Student: The target is a lipoyl-binding domain-containing protein from Aquimarina, possibly just one domain of it: METQEEKIMKELIKMPSAMEEPMRIGDICHLRNSKVKKGDIIIIIESENYYMEIEAPINGLIQYNVEKNQLVMTGDLLCTIDKEQDIRI

The starting binder is an antibody Fv: VH: EVKLVESGGGLVQPGGSLRLSCATSGFTFSDYKMAWVRQPPGKALEWLAFIRDKANGETTDYSASVKGRFTISRDNSQSILYLQMNTLRAEDSATYYCARPKRSAGGLEYWGQGTLVTVSA VL: QVLMTQTPLSLPVSLGDQASISCRSSQSVDNSKMKEALEWYLQKPGQSPKLLIYKASYRASGVPDRFSGSGSGTDFTLKISRVEAEDLGVYYCFQRGKNQSTFGGGTKLEIK

Predicted starting complex, target first:
Amino acid sequence: METQEEKIMKELIKMPSAMEEPMRIGDICHLRNSKVKKGDIIIIIESENYYMEIEAPINGLIQYNVEKNQLVMTGDLLCTIDKEQDIRI
Amino acid sequence: EVKLVESGGGLVQPGGSLRLSCATSGFTFSDYKMAWVRQPPGKALEWLAFIRDKANGETTDYSASVKGRFTISRDNSQSILYLQMNTLRAEDSATYYCARPKRSAGGLEYWGQGTLVTVSA
Amino acid sequence: QVLMTQTPLSLPVSLGDQASISCRSSQSVDNSKMKEALEWYLQKPGQSPKLLIYKASYRASGVPDRFSGSGSGTDFTLKISRVEAEDLGVYYCFQRGKNQSTFGGGTKLEIK
């Protein structure tokens, strides 16, 4: 019997390259362990003069590794998104 | 309850000096970047200077129009922002505002009522 | 030096009209992930300026939803969906930069 399970895919979302560093977490846009959709803005990161809107690259359950006002640098882990199985049983 | 109150404006001759003060209350002053902005009568707003918060070393930026003549400074113990204006010119006549930005890429959230500086012979 | 060009200089309206104000910057960031912290202010007659919009499109606290900001790069727009008497005054855009920050020349919103 072949299972219909998909492997849980964990997407790591890391801070992109920035012109001004460190940057600061300005907004955690969703509740922890909540569902997000691809394209949703999930984190707002701010520097003195610029900002970034980080978008969810996939659908899934979001888990944040940062909190509001935390300083972050290029490459820091911001959050993970676990793609849930949506295959019918 | 954030308050910003400018004072020290007045009439001054060209080449003279004047020091403006901005008394602040209702927030932890040393945590915030601060700004001076002016507006000549009937004209547009002009940004003059920023001074950074204590954690960012209180470093400063100036517009080209005032660099070398004006000095922004702060007294974190008294929660007062200053603008020392030297070598004043007729074109420096304006209402001068202090303003408090949001901590990051937000706008100038709070403004004082302004103080009038008139430079005339 | 960054230049900010606002158009129009004067915008006569009737109450209830939609209004649209444009702001163009002479430079933008080189990084496609970074966005300009572009702001909009209203100065009513005899008053200090008031923050309306920051980060191009985020309304400041207490600003009615008839105000909306949009744009990126060098071109930004403020729209007022239905002008009310309290909206009259001069609107300024403001671009924050690393060492320099610049206001636009202003747009006067006034009754026809």
């Amino acid at each position: 019997m072949e299972t219909q399970e998909e492997k849980i895919m964990k997407e790591l979302i890391k801070m992109p390259s920035a012109m001004e560093e460190p940057m600061r977490i300005g907004d955690i846009c969703h509740l922890r362990n909540s569902k997000v959709k691809k394209g949703d803005i999930i984190i707002i990161i701010e520097s003195e003069n610029y900002y970034m809107e980080i978008e969810a690259p996939i659908n899934g359950l979001i888990q944040y590794n940062v909190e509001k006002n935390q300083l972050v640098m290029t490459g820091d882990l911001l959050c993970t998104i676990d793609k849930e199985q949506d295959i019918r049983i | 309850e954030v308050k910003l109150v400018e004072s020290g404006g007045g009439l001054v001759q060209p080449g003279g000096s004047l020091r403006l003060s901005c008394a602040t209350s209702g927030f932890t002053f040393s945590d915030y970047k601060m700004a001076w902005v002016r507006q000549p009568p009937g004209k547009a707003l002009e940004w003059l200077a920023f001074i950074r918060d204590k954690a960012n070393g209180e470093t400063t930026d100036y517009s080209a129009s005032v660099k070398g003549r004006f000095t922004i400074s702060r007294d974190n113990s008294q929660s007062i922002l200053y603008l020392q204006m030297n070598t004043l010119r007729a074109e420096d006549s304006a209402t001068y505002y202090c303003a408090r930005p949001k901590r990051s890429a937000g706008g100038l959230e709070y403004w004082g009522q302004g103080t009038l500086v008139t430079v005339s012979a | 030096q960054v230049l900010m060009t606002q158009t129009p200089l004067s915008l006569p309206v009737s109450l209830g009209d939609q209004a649209s104000i444009s702001c163009r910057s002479s430079q933008s960031v080189d990084n496609s992930k970074m966005k300009e912290a572009l702001e909009w202010y209203l100065q009513k007659p005899g008053q200090s300026p008031k923050l309306l919009i920051y980060k191009a499109s985020y309304r400041a606290s207490g600003v009615p939803d008839r105000f909306s900001g949009s744009g990126s790069g060098t071109d930004f727009t403020l729209k007022i969906s239905r002008v009310e008497a309290e909206d009259l005054g001069v609107y300024y855009c403001f671009q924050r930069g690393k060492n320099q920050s610049t206001f636009g020349g202003g747009t006067k919103l006034e009754i026809k």

Where do they meet?

Tutor: Mainly along target I44 to E53, two strands joined by a loop, with P16 to E20 and M23 alongside. The site offers acidic E46, E48 and E53, aromatic Y50 and Y51, and several methionines. Numbering is sequential along each chain; binder residues carry VH or VL, and unprefixed residues are the target's. The structures, and every verdict on binding, come from computation rather than measurement.

Student: What happens with VH S104D and VL E36D/A37G?

Tutor: In CDR-H3, VH S104 rests against E46. In CDR-L1, VL E36 grazes N49 to Y51, and VL A37 shares a backbone hydrogen bond with N49. The variant is expected to reduce affinity sharply, so the start remains the incumbent, our best design so far. No reliable pose emerges, but an aspartate beside E46 may be repelled, and glycine may loosen the loop.

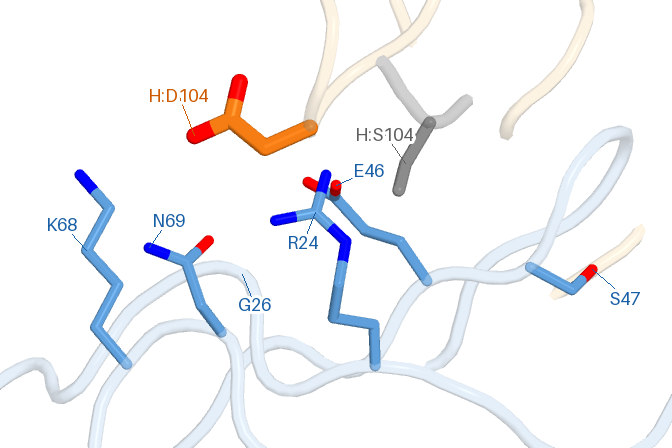
VH S104D is overlaid on the earlier pose near R24, E46 and S47, with the old side chain gray, the new one orange and target residues blue. Throughout, dashed lines are the polar contacts of just the one model drawn; some don't hold up in repeat predictions, and the text doesn't count them.

Student: And VL N31V/K35Q/Y58H?

Tutor: VL N31 hydrogen-bonds to the S17 backbone and touches M19. VL K35 pairs backbones with Y51 and salt-bridges E53. VL Y58, in CDR-L2, contacts I44 and hydrogen-bonds to E53. Together the edits are expected to reduce affinity greatly. The complex cannot be placed with confidence, though disturbing both partners of E53 is a plausible cause.

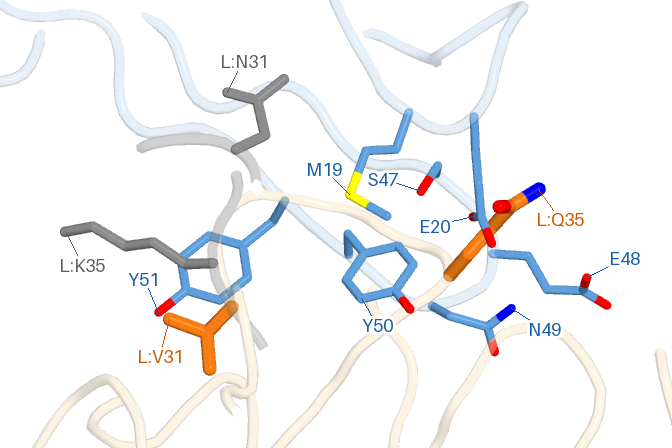
VL N31V/K35Q is overlaid on the earlier pose, with M19, Y50 and Y51.

Student: What about VH A105G with VL E36P/A37M?

Tutor: VH A105 pairs backbones with S47, as VL A37 does with N49, while VL E36 only skims the target. This combination is expected to enhance affinity and becomes the incumbent. VL M37 keeps the backbone bond and nestles against E46, N49, Y50 and Y51. VL P36 meets Y50, and the VH G105 backbone bonds to E46. VH S104 stops packing against E46, and VL R96 loses a bond to the E48 backbone. Methionine probably fills vacant space while proline steadies the loop, but their contributions cannot be separated.

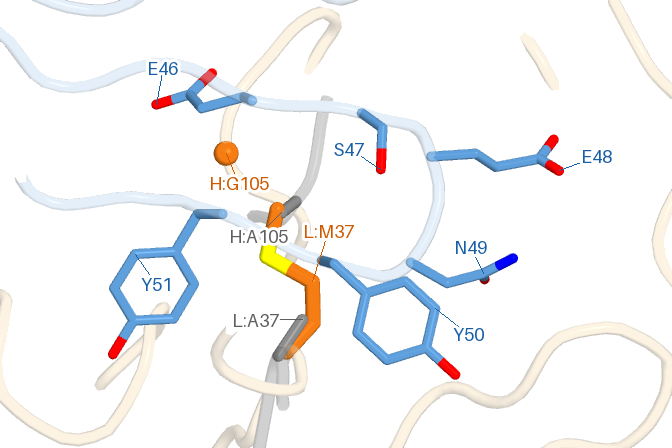
VL A37M and VH A105G appear beside target E46 through Y51.

Student: How does VL M34I/K55G/K98N compare?

Tutor: VL M34 lies among A18, M19, M23, Y50 and M52. VL K55 salt-bridges D27 and E46 and contacts Y51, while VL K98, in CDR-L3, brushes E20 and N49. A large reduction in affinity is expected. There is no dependable pose, but branched isoleucine may fit the hydrophobic cluster poorly, and glycine cannot replace those salt bridges.

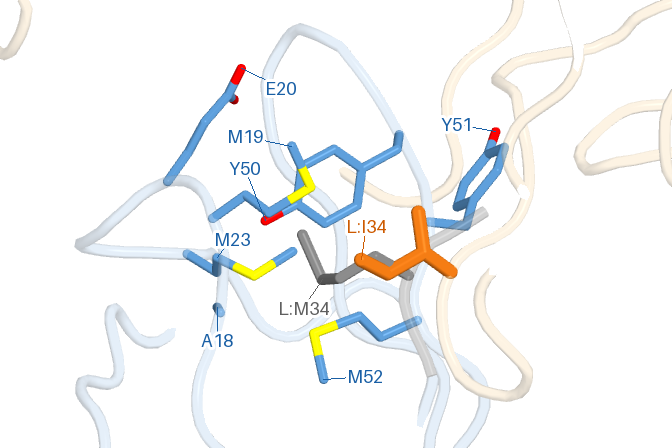
VL M34I is shown with A18, M19, M23, Y50 and M52.

Student: What of VH S104G with VL M37F/Y58L?

Tutor: VH S104 now hydrogen-bonds to E46, VL M37 spans E46 and N49 to Y51, and VL Y58 meets I44 and E53. These edits are expected to reduce affinity substantially. VL F37 loses E46 and the N49 backbone bond, while the other two positions keep only glancing contacts. The missing hydrogen bonds likely matter.

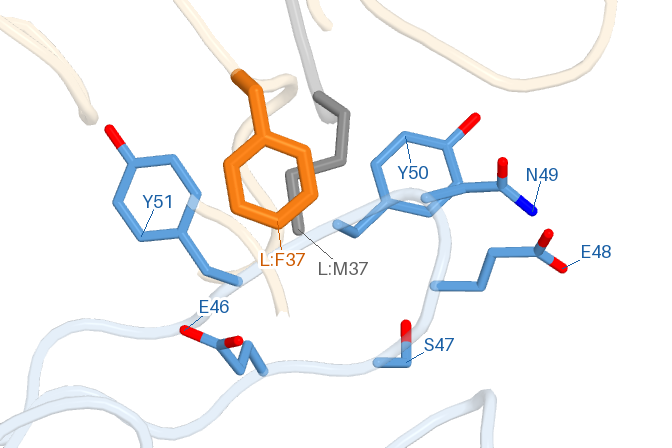
VL M37F is shown beside E46, N49, Y50 and Y51.

Student: And VH G105Y with VL M34T/K35W?

Tutor: VH G105 bonds to E46, VL M34 occupies the hydrophobic cluster, and VL K35 holds Y51 and E53. The expected result is much reduced affinity, without a trustworthy pose. Threonine is probably too short and polar for the cluster, and tryptophan offers E53 no charge.

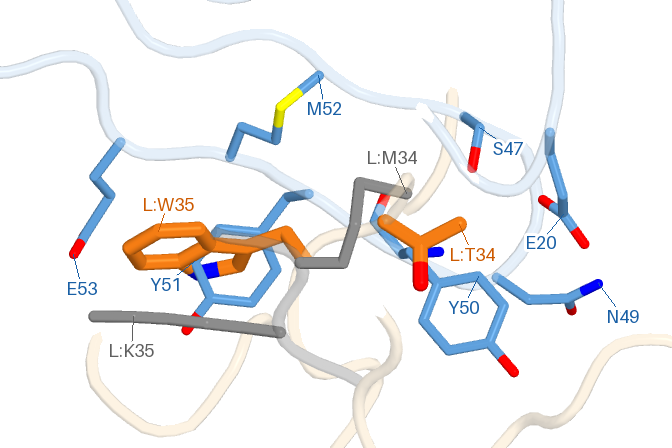
VL M34T/K35W is overlaid on the earlier pose near Y50, Y51, M52 and E53.

Student: What does VL V29I/M37L/K55H do?

Tutor: VL V29 touches M19 and Y50, while VL M37 and VL K55 both reach E46 and Y51. The variant is expected to reduce affinity markedly. The binder shifts, VL I29 loses steady contact, VL L37 misses E46, and VL H55 forms no salt bridges. VH G105 also loses its bond. Weaker engagement of E46 from three sides may explain this.

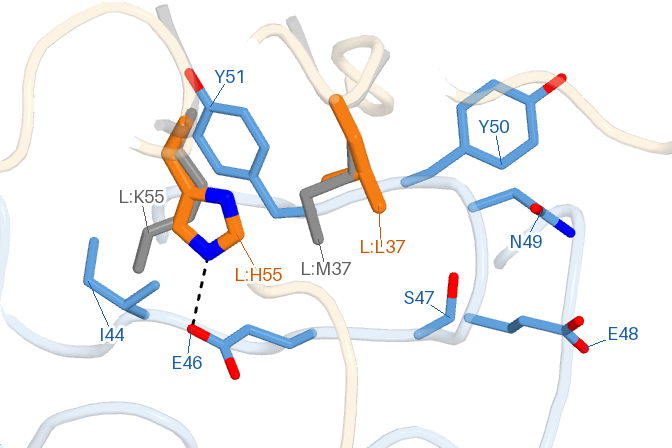
VL M37L/K55H appears with I44, E46, N49 and Y51.

Student: How about VH G105F with VL P36R/M37A?

Tutor: VH G105 bonds to E46, VL P36 leans on Y50, and VL M37 covers E46 and N49 to Y51. This set is expected to reduce affinity. VH F105 gains broad packing but loses the backbone bond, both new VL residues hardly reach the target, and VL V29 and VL N31 come off M19. Added bulk apparently cannot repay those losses.

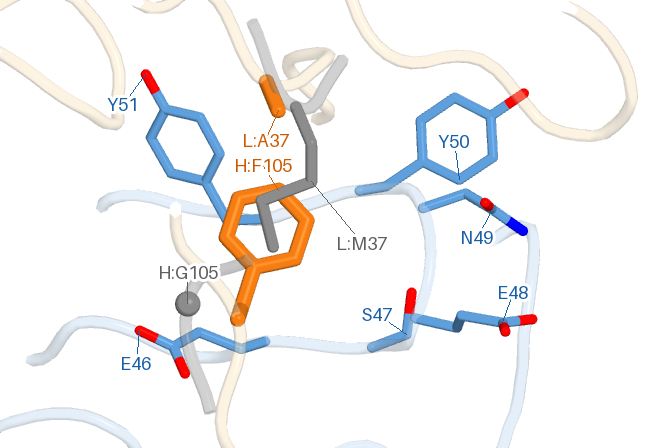
VH G105F and VL M37A are drawn with target E46 through Y51.

Student: And VL S32P/A56I/R96T?

Tutor: VL S32 has no stable contact, VL A56 grazes Y51, and VL R96 skims E48 and N49. The edits are expected to enhance affinity, and all three carry forward into the new incumbent. VL I56 presses against Y51, and VL T96 hydrogen-bonds to N49, so two marginal contacts probably become useful ones. VL P32 still makes no steady contact; any effect may come through loop shape.

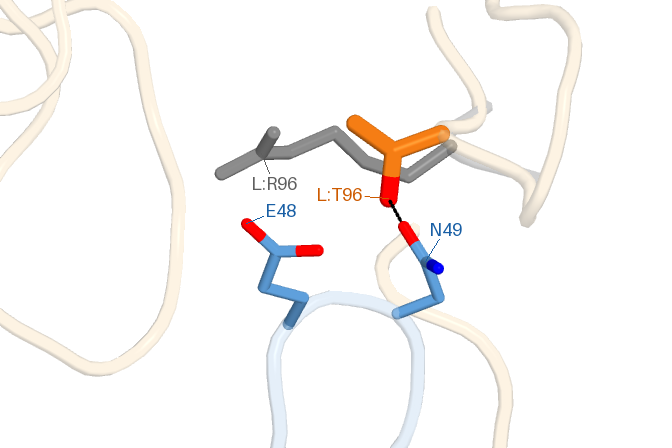
VL R96T is shown beside E48 and N49.

Student: What happens with VH K33G and VL K55R/T96L?

Tutor: VH K33, in CDR-H1, salt-bridges E48, VL K55 does likewise with E46, and VL T96 bonds to N49. Reduced affinity is expected. VL R55 bridges both D27 and E46, but VH G33 leaves E48 and VL L96 cannot supply the hydrogen bond. Contacts with S17 and A18 also disappear. These losses seem to outweigh anything arginine adds.

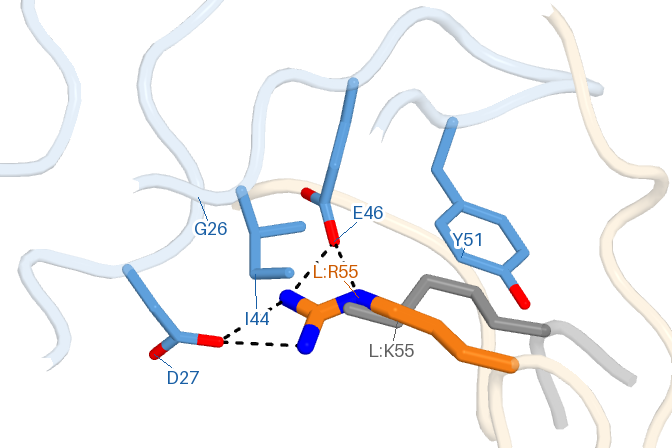
VL K55R appears with D27, I44, E46 and Y51.

Student: What about VH G106Y with VL D30Q/T96R?

Tutor: VH G106 has no consistent contact, VL D30 brushes M19, and VL T96 bonds to N49. The variant is expected to reduce affinity. VH Y106 gains a hydrogen bond to E46, but VH S104 and VH G105 lose theirs, suggesting that tyrosine displaces its neighbors. VL R96 touches N49 without bonding, and VL Q30 stays peripheral.

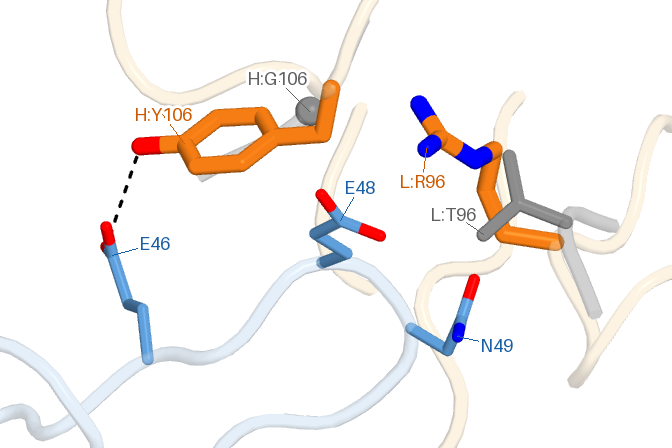
VL T96R and VH G106Y are shown with E46, E48 and N49.

Student: And VH R52Y/S104I with VL K55E?

Tutor: VH R52, in CDR-H2, salt-bridges E48, while VH S104 and VL K55 engage E46. This is expected to reduce affinity severely. No confident structure results, but removing two positive charges and adding a negative one likely clashes with this acidic surface.

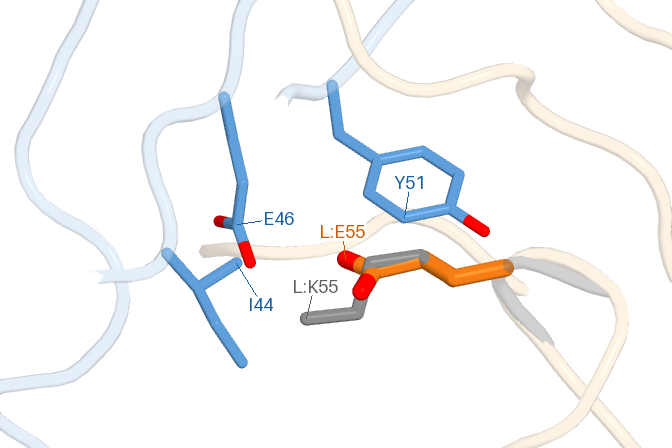
VL K55E is overlaid on the earlier pose beside I44, E46 and Y51.

Student: How does VH R52E with VL K35G/K98F fare?

Tutor: VH R52 pairs with E48, VL K35 holds Y51 and E53, and VL K98 just reaches N49. A steep reduction in affinity is expected, and the pose is uncertain. Glutamate may repel E48, while glycine removes the charge facing E53 and may slacken the backbone pairing.

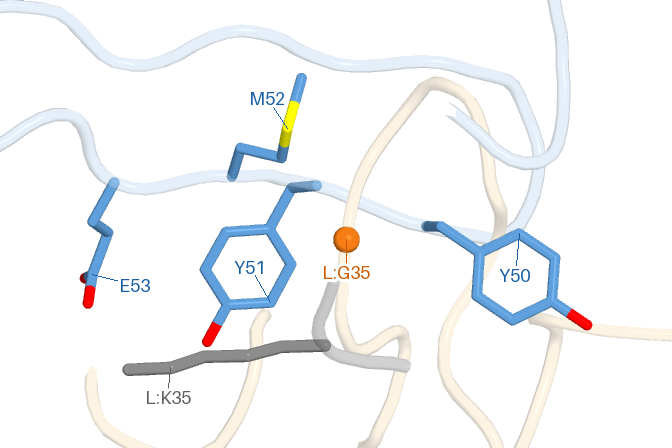
VL K35G is overlaid on the earlier pose beside target Y50 through E53.

Student: What of VH G105T with VL N31D/M37L?

Tutor: VH G105 bonds to E46, VL N31 bonds to S17, and VL M37 reaches E46 as well as N49 to Y51. The edits are expected to reduce affinity. VH T105 and VL D31 touch E46 and M19 respectively, but both hydrogen bonds vanish. VL L37 keeps the N49 backbone bond yet again misses E46, perhaps lacking methionine's reach.

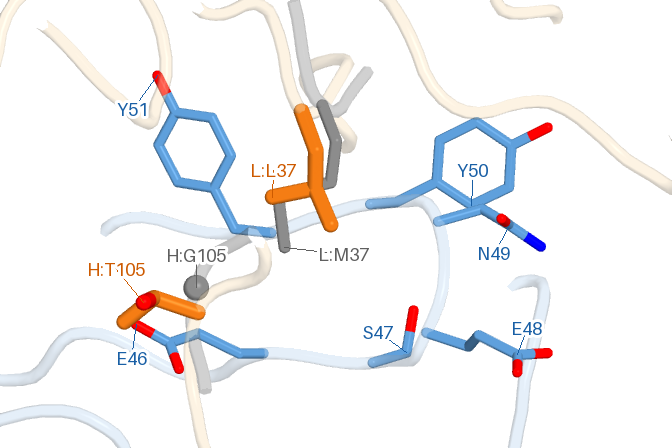
VL M37L and VH G105T appear beside target E46 through Y51.

Student: And VL P36W/M37I/Y58G?

Tutor: VL P36 now only skims N49 to Y51, VL M37 packs there and against E46, and VL Y58 meets I44 and E53. The combination is expected to reduce affinity greatly. VL W36 gains packing against Y50, but VL I37 misses E46 and VL G58 loses both partners, which probably costs more.

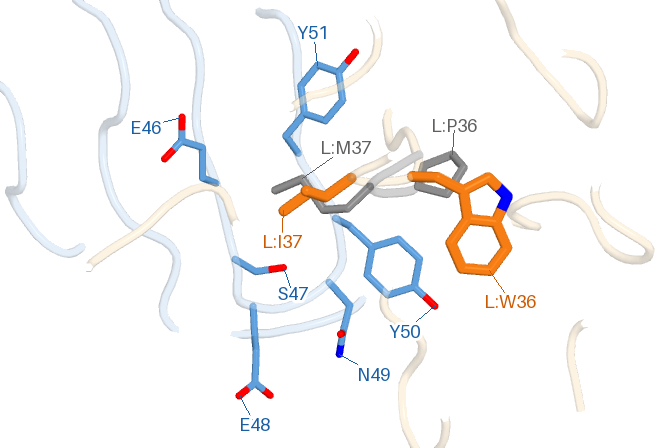
VL P36W/M37I is drawn with E46, N49, Y50 and Y51.

Student: What happens with VH K33D/S104N and VL G97Y?

Tutor: VH K33 pairs with E48, VH S104 bonds to E46, and VL G97 makes a backbone hydrogen bond to N49. Much reduced affinity is expected. VH D33 puts like charge near E48, VH N104 contacts R24 and E46, and VL Y97 meets Y50. The binder moves, losing further bonds to E46, S17 and N49. Repulsion and crowding could both contribute.

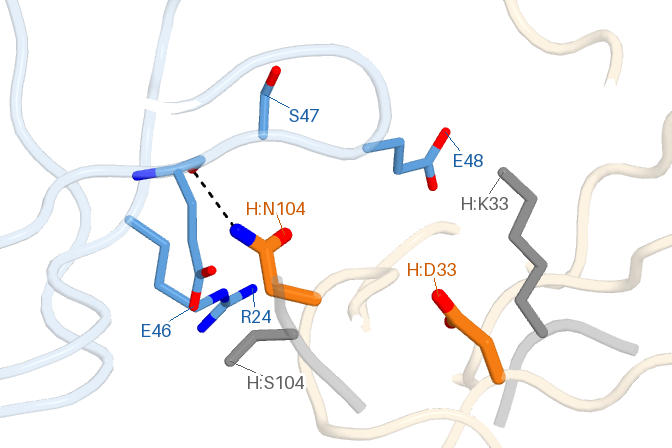
VH K33D/S104N is shown with R24, E46, S47 and E48.

Student: How about VH S104Y with VL M37I/K55Y?

Tutor: All three old residues engage E46, by hydrogen bond, packing and salt bridge respectively. This variant is expected to reduce affinity. VH Y104 contacts N69 instead, VL I37 retains only N49 and Y50, and VL T96 loses its bond. VL Y55 lies against I44 and Y51 and hydrogen-bonds to E46, perhaps an incomplete substitute for charge.

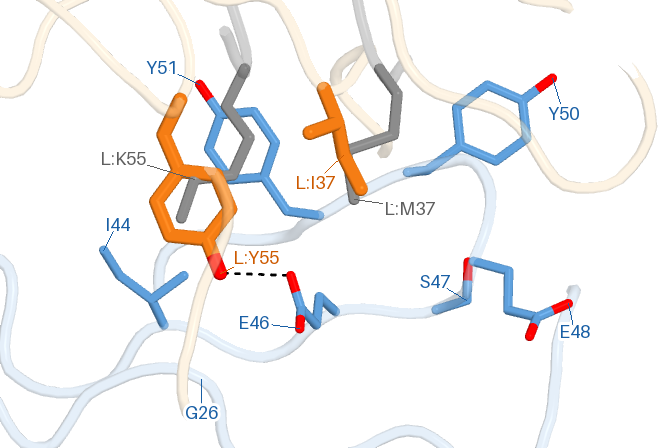
VL M37I/K55Y appears with I44, E46, Y50 and Y51.

Student: Which design is best overall?

Tutor: The one carrying VH A105G and VL S32P/E36P/A37M/A56I/R96T. Its interface is confidently modelled, and these edits are expected to enhance affinity greatly over the start: VH: EVKLVESGGGLVQPGGSLRLSCATSGFTFSDYKMAWVRQPPGKALEWLAFIRDKANGETTDYSASVKGRFTISRDNSQSILYLQMNTLRAEDSATYYCARPKRSGGGLEYWGQGTLVTVSA VL: QVLMTQTPLSLPVSLGDQASISCRSSQSVDNPKMKPMLEWYLQKPGQSPKLLIYKISYRASGVPDRFSGSGSGTDFTLKISRVEAEDLGVYYCFQTGKNQSTFGGGTKLEIK

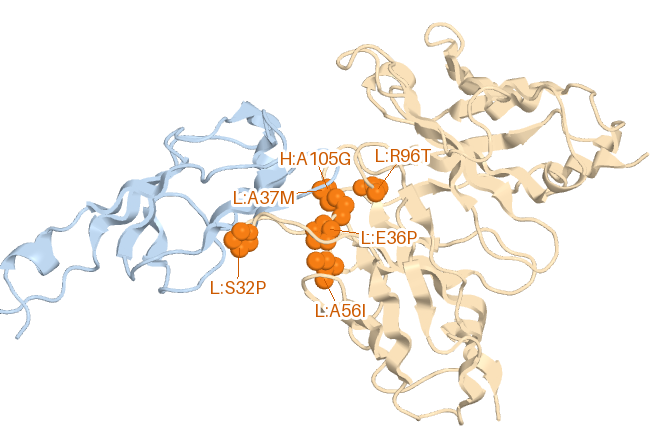
The whole final complex shows the target in pale blue and the binder in pale orange, with side chains changed from the start as orange spheres.

Student: What does this target want from a binder?

Tutor: Edits always come in groups here, so single-position preferences are inferences. The predictions favor positive charges facing the glutamates: VH K33 and VH R52 at E48, VL K55 at E46, and VL K35 at E53. They favor flexible hydrophobic side chains, with VL M34 in the methionine-rich cluster and VL M37 stretching from the tyrosines to E46, supported by VL I56 on Y51 and aromatic VL Y58 between I44 and E53.

They also favor small residues that preserve hydrogen bonds: VH S104 and VH G105 to E46, VL T96 and VL G97 to N49, and VL N31 to S17. They argue against acidic residues facing the glutamates, branched replacements for either methionine, and bulk at the interface glycines.